# A nanobody against a SarA/SarZ/Rot-like regulator

The target is a transcriptional regulator from Mammaliicoccus sciuri with a SarA/SarZ/Rot-like helix-turn-helix domain, and the sequence may cover only that domain.

Target sequence: MNIEEVLRQNNLLYQIEKELISELEIDLEDLNIIKQVHGAESKVIELKDVFTKLKDKKGRLNIKTKTLYKRGLITKKRDIDDERKVILTIEDNQLEDVEILINYAEDIIKRYEQ

Starting nanobody: QVQLQESGGGLVQAGGSLRLSCAASGRTLSILGMGWFRQAPGTEREFVAAIRVHSGTTYYADSVKGRFTISIDKAKNTVYLQMNSLKPEDTAVYYCAAALGNPTSNNYQYWGQGTQVTVSS

The two are predicted to dock like this:
């Protein structure tokens, strides 16, 4: 990958994110969190593992997970077996809306593949 | 998962007013937009008005601008359509709908059963 390709990809991601915010009121970081939880076994992932995969400061991800929780797109709770562990999950009653949102986001992204 | 219940329809003389209500219940936190559509017999369903839940930004079809006002009471999860200066051509079944995205992009996931509005000459 060269400098020109990096700059082109950066502009592409900027345009995609603008449209995600306009259409779904989420940015790419929100989408990444949603995809991490949705892709996890049983739709359950430990919060610390999300931080590790995203290589991000804990403070920013805490704010975003709280926002996604308040929108009903994820659930944040303590693990039943170890209350020191905070987990993120997509509950059965949230799953349909989350998958519709993911599909909408995929459709937006596809517009930029050409 | 989200249930929408319209009310306020009925018979009214031309020039009159009606206020439609749509109460949303169930898992409403993911809804980003609410809209009103209408369908007269023998026609396709048409857009009337929409509102962004969080910003309150409103959108109207040209045929109703200046006569209809959409509003929302977030505490009651209820959207309203105030219809003034009604015309016989406004006669239709009015449907409430909820969107998980931008309400102007026509991806409405949840629909009410409809309420009849009849405007007599």
């Amino acid at each position: 990958m060269n400098i020109e390709e990096v700059l082109r990809q950066n502009n592409l991601l900027y345009q995609i994110e603008k449209e995600l915010i306009s259409e779904l009121e989420i940015d790419l970081e929100d989408l990444n969190i949603i995809k991490q939880v949705h892709g996890a076994e049983s739709k359950v992932i430990e919060l610390k593992d999300v931080f590790t995969k995203l290589k991000d400061k804990k403070g920013r991800l805490n704010i975003k997970t709280k926002t996604l929780y308040k929108r009903g797109l994820i659930t944040k709770k303590r693990d039943i077996d170890d209350e020191r562990k905070v987990i993120l999950t997509i509950e059965d009653n949230q799953l349909e809306d989350v998958e519709i949102l993911i599909n909408y986001a995929e459709d937006i992204i596809k517009r930029y593949e050409q | 998962q989200v249930q929408l219940q319209e009310s306020g329809g009925g018979l009214v003389q031309a020039g009159g007013s009606l206020r439609l209500s749509c109460a949303a219940s169930g898992r409403t936190l993911s809804i980003l937009g609410m809209g009103w559509f209408r369908q007269a017999p023998g026609t396709e369903r048409e857009f009337v008005a929409a509102i962004r839940v969080h910003s309150g930004t409103t959108y109207y079809a040209d045929s109703v601008k200046g006569r209809f006002t959409i509003s929302i009471d977030k505490a009651k999860n209820t959207v309203y359509l105030q219809m003034n200066s009604l015309k016989p051509e406004d006669t239709a079944v009015y449907y409430c709908a909820a969107a998980l995205g931008n309400p102007t992009s026509n991806n409405y996931q949840y629909w009410g059963q409809g309420t009849q509005v009849t405007v007599s000459s």

The site joins three stretches of the target: Ser22 to Glu25, Lys70 to Leu73, and a helical face from Asn93 to Tyr104, where acidic residues lie beside hydrophobic ones. The nanobody's CDR1 reaches all three, CDR2 meets the first, and CDR3 spans the first and the helical face. Numbering is sequential along each chain, without an antibody scheme.

All structures and binding changes here come from computer predictions of each variant, and none is measured. Each round is compared with the baseline, the best design so far.

## CDR3 along the helical face

Round 1 makes the replacement Y110L, a large predicted loss. The binder's Tyr110 hydrogen-bonds to the target's Asp97, which leucine's side chain cannot do. The variant has no reliable docked position, so the missing bond is only a likely cause.

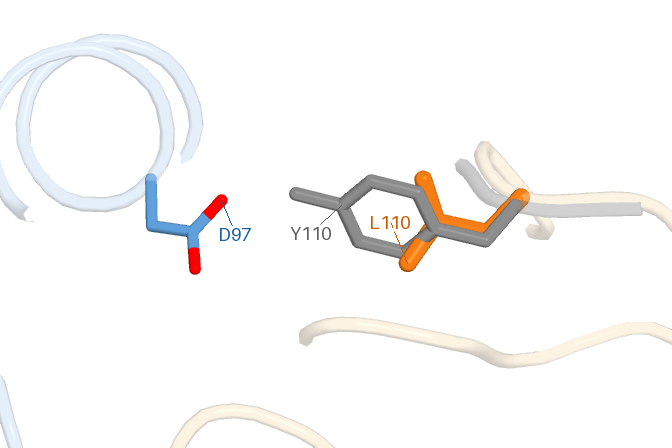
Y110L laid onto the earlier design's pose near Asp97, with the old side chain gray, the new one orange and target residues blue. These views use one predicted model apiece and draw its polar contacts as dashes; the discussion ignores those that don't recur across predictions.

Round 2, Q109D, is favored by the calculation. Gln109 rests against the target's Ile100, whereas Asp109 lies against Tyr104 and hydrogen-bonds to it. A short carboxylate seems well placed to accept a bond from the tyrosine hydroxyl. Asp109 enters the baseline.

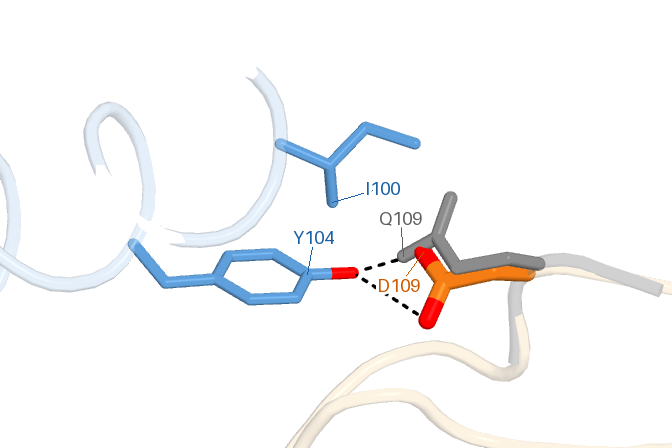
Q109D with the target's Ile100 and Tyr104.

In round 3, L100N gives a much poorer predicted binder. The binder's Leu100 packs against the target's Asp97 and Ile100, and with asparagine the complex is no longer modelled confidently. A polar amide is probably costly on this partly hydrophobic surface.

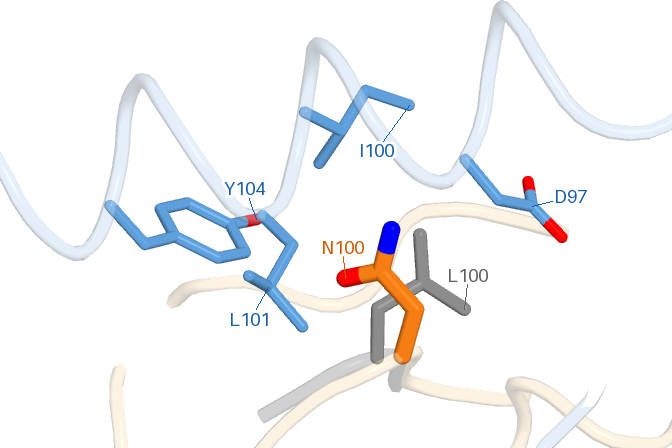
L100N overlaid on the earlier pose, with the target's Asp97, Ile100, Leu101 and Tyr104.

Round 4 tries N107F, and predicted affinity is far lower. Asn107 only grazes the target's Tyr104. Phenylalanine could in principle stack on that ring, but no dependable pose emerges, and so light an original contact does not explain the loss.

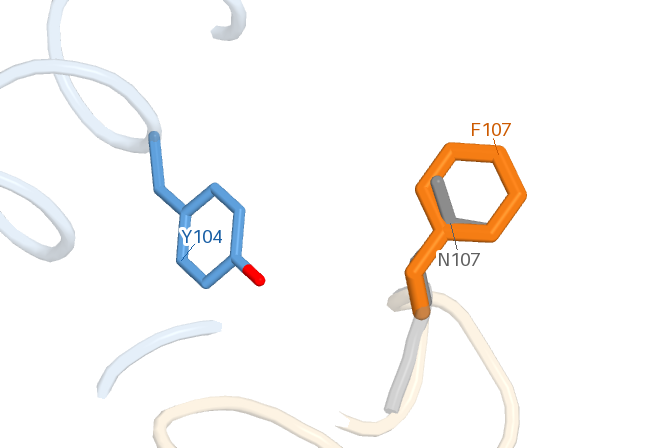
N107F beside the target's Tyr104.

Round 5, D109K, is disfavored by the calculation. The hydrogen bond and packing with the target's Tyr104 disappear, and Lys109 merely brushes Ile100. Long and positively charged, lysine cannot take over aspartate's role as an acceptor.

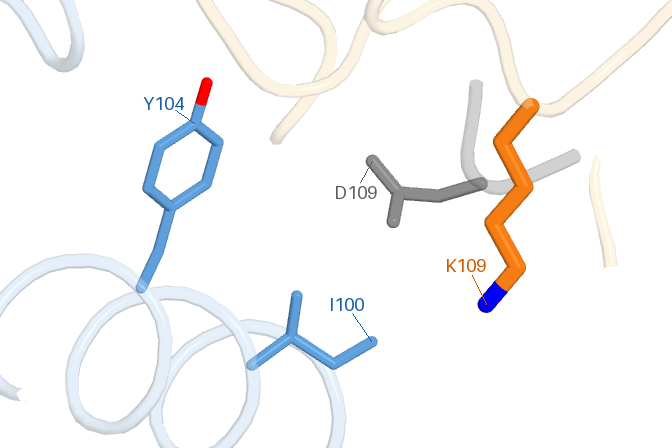
D109K with the target's Ile100 and Tyr104.

## The surface around Glu23, Arg71 and Asn93

Round 6 introduces S30H in CDR1, a predicted loss. Like serine, histidine bonds backbone to backbone with the target's Arg71, and both hydrogen-bonds to and packs against Asp97. Elsewhere, the binder's Asn102 loses a hydrogen bond to Glu23. The larger ring may shift the fit, though the local contacts show no cause.

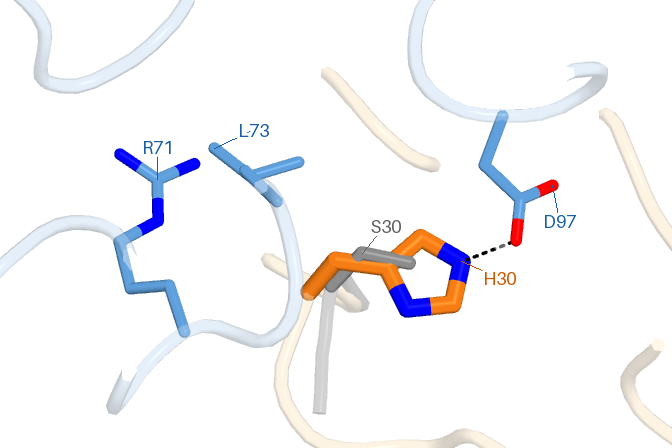
S30H among the target's Arg71, Leu73 and Asp97.

With N102D in round 7, predicted affinity is much lower. Asn102 lies against the target's Glu23, bonding to it through both backbone and side chain. Aspartate would put a negative charge next to that glutamate, which may be why the variant cannot be placed with confidence.

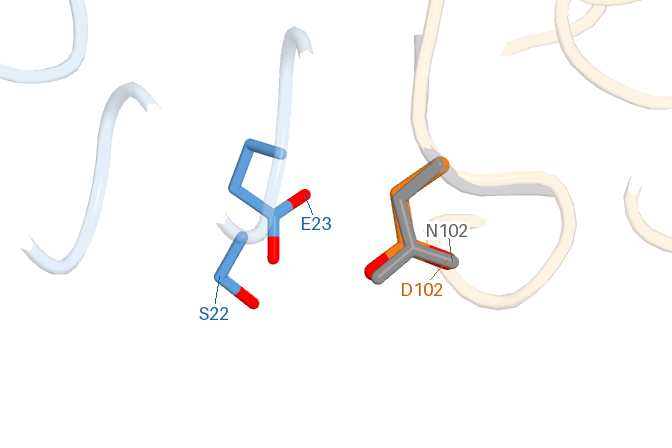
N102D superimposed on the earlier pose, near the target's Ser22 and Glu23.

Round 8 returns to the helical face with D109L, which the calculation strongly disfavors. Leucine is branched like aspartate but cannot hydrogen-bond to the target's Tyr104, and the docking becomes uncertain. Hydrophobic bulk appears to be no substitute for the polar contact.

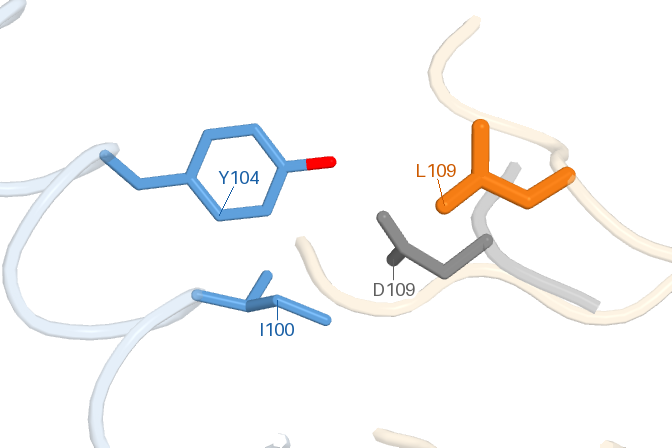
D109L with the target's Ile100 and Tyr104.

Round 9, L32Y, brings a large predicted loss. The binder's Leu32 nestles against the target's Leu24, Glu25 and Arg71. No trustworthy pose is found with tyrosine, whose long, rigid side chain may not fit that space.

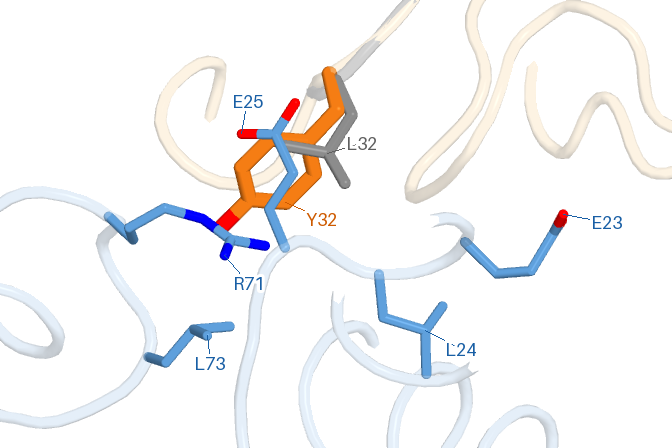
L32Y laid onto the earlier pose, with the target's Glu23, Leu24, Glu25, Arg71 and Leu73.

In round 10, R27H yields a poorer predicted binder. Arg27 hydrogen-bonds to the backbone of the target's Asn93 and packs along Asn93 and Gln94. His27 makes only glancing contact with Asn93 and Asp97, and the binder's Asn102 again loses a bond to Glu23. Histidine probably lacks the reach needed here.

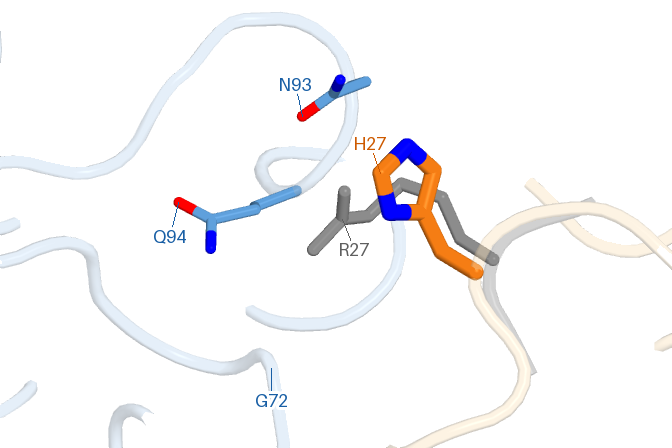
R27H near the target's Gly72, Asn93 and Gln94.

## CDR3 beside Ile100 and Tyr104

Round 11 makes L100V, and predicted affinity is higher. Valine keeps leucine's contacts with the target's Asp97 and Ile100 and adds Leu101. The binder's Asn106 now packs on Tyr104, Asp109 on Ile100 and Tyr110 on Glu96, although Asn102 gives up a hydrogen bond to Glu23. A smaller side chain that stays hydrophobic, unlike asparagine, seems to let CDR3 settle closer to the helix. Val100 joins Asp109 in the baseline.

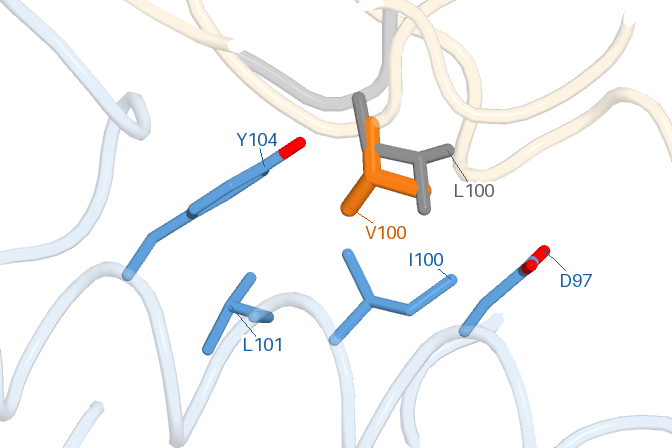
L100V with the target's Asp97, Ile100, Leu101 and Tyr104.

Round 12 repeats D109K on this new baseline, for a large predicted loss. Asp109 here packs on the target's Ile100 as well as bonding to and resting on Tyr104. With lysine the pose is unresolved, suggesting that the adjusted loop depends even more on aspartate.

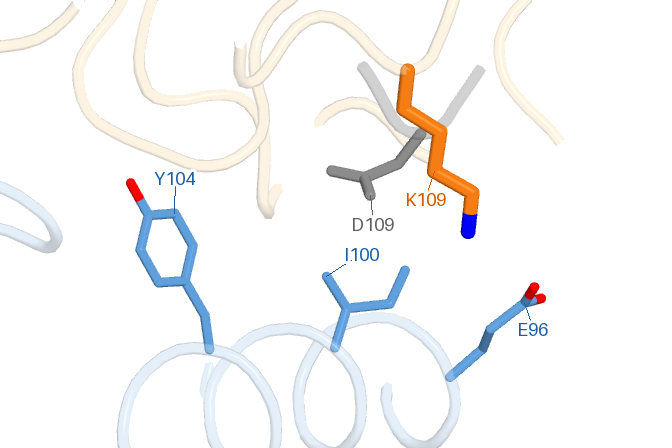
D109K near the target's Glu96, Ile100 and Tyr104.

Round 13, D109S, is strongly disfavored by the calculation. Ser109 leaves the target's Tyr104 and scarcely meets Ile100. The binder's Val100 loses Leu101 and Asn106 loses Tyr104, while Asn107 trades a backbone hydrogen bond to Tyr104 for packing. Being small and polar is apparently not enough, and aspartate's length and carboxylate may steady the whole loop.

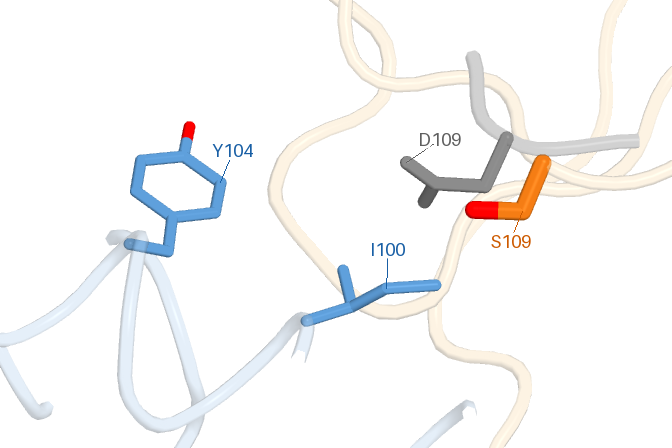
D109S with the target's Ile100 and Tyr104.

## CDR1 and CDR3 around Asp97

In round 14, S30N produces a far poorer predicted binder. Ser30 sits between the target's Arg71 and Asp97, hydrogen-bonding to both, and asparagine leaves no convincing pose. Crowding is possible, but size alone does not explain why the bulkier histidine stays docked in round 6.

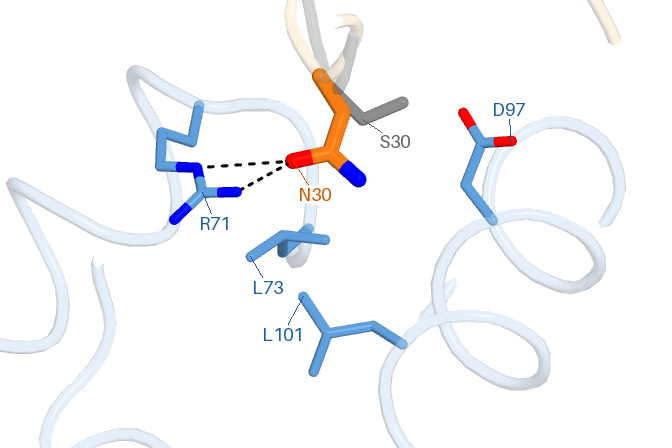
S30N among the target's Arg71, Leu73, Asp97 and Leu101.

Round 15 tries S30D, a predicted loss. Asp30 keeps the backbone bond to the target's Arg71 and adds packing and a salt bridge there, but abandons Asp97. The binder's Leu29 picks up Asp97, while Val100 loses it and Leu32 loses Arg71. Repulsion from Asp97 and the disturbed packing plausibly outweigh the new ion pair.

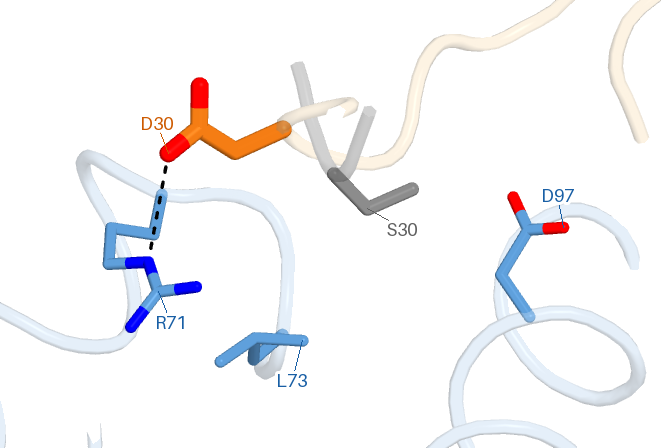
S30D with the target's Arg71, Leu73 and Asp97.

After Y110F in round 16, predicted affinity is far lower. Tyr110 packs on the target's Glu96 and Asp97 and hydrogen-bonds to Asp97, whereas phenylalanine only skims these residues and Ile100. The binder's Arg52 also loses its salt bridge with Glu25, and Asn106 its contact with Tyr104. Since only the hydroxyl is removed, this points to that group as an anchor, consistent with round 1.

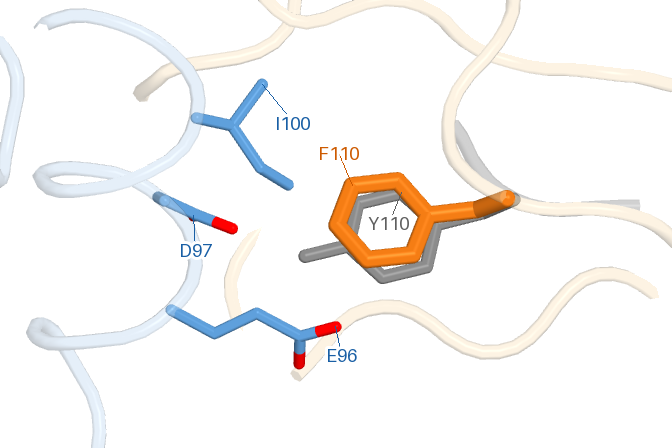
Y110F with the target's Glu96, Asp97 and Ile100.

Round 17, I31V, is a predicted gain. Neither side chain touches the target steadily, but the neighbors in CDR1 rearrange. Arg27 forms salt bridges with the target's Glu96 and Asp97 while leaving Gln94. Ser30 swaps its backbone bond with Arg71 for a bond to the Gly72 backbone, and Leu29 lets go of Gly72. The effect is presumably indirect, through the shape of the loop. Val31 is kept.

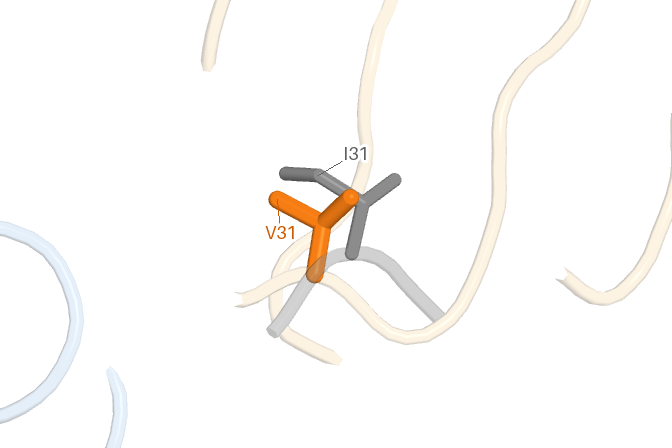
I31V, with no target residue close enough to be drawn.

## The interface as a whole

The best design carries I31V, L100V and Q109D. It is a far better predicted binder than the starting nanobody, with a confidently modelled interface.

Final nanobody: QVQLQESGGGLVQAGGSLRLSCAASGRTLSVLGMGWFRQAPGTEREFVAAIRVHSGTTYYADSVKGRFTISIDKAKNTVYLQMNSLKPEDTAVYYCAAAVGNPTSNNYDYWGQGTQVTVSS

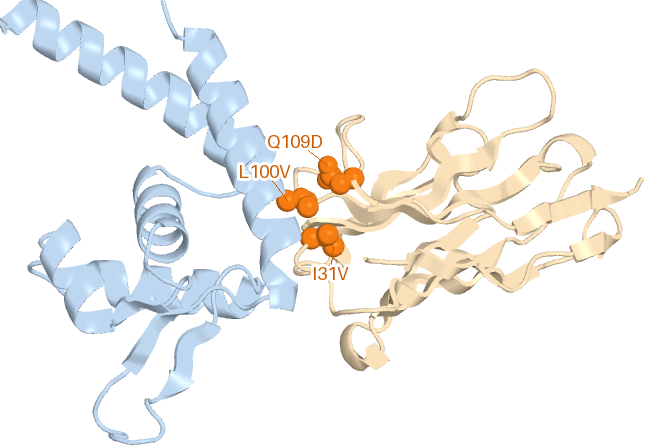
The final complex, with the target pale blue, the binder pale orange and the side chains that differ from the start as orange spheres.

On the helical face, the predictions favor a compact hydrophobic valine at binder position 100 against the target's Asp97, Ile100 and Leu101. Beside it they favor aspartate at 109, bonded to Tyr104, and tyrosine at 110, with its hydroxyl available to Asp97.

In CDR1 they favor a long, positive arginine at 27 for the target's Asn93, Glu96 and Asp97, and a small serine at 30 between Gly72 and Asp97. Valine at 31 appears to support these contacts, while leucine at 32 fits against Leu24, Glu25 and Arg71. At the acidic edge, a neutral asparagine at binder position 102 suits Glu23. The binder's Arg52 pairs with Glu25, though no replacement tests it.

The calculations argue against negative charge at binder positions 30 and 102, aromatic bulk at 32 and 107, histidine at 27, histidine or asparagine at 30, and a polar amide at 100. They also disfavor giving up the carboxylate at 109 or the hydroxyl at 110.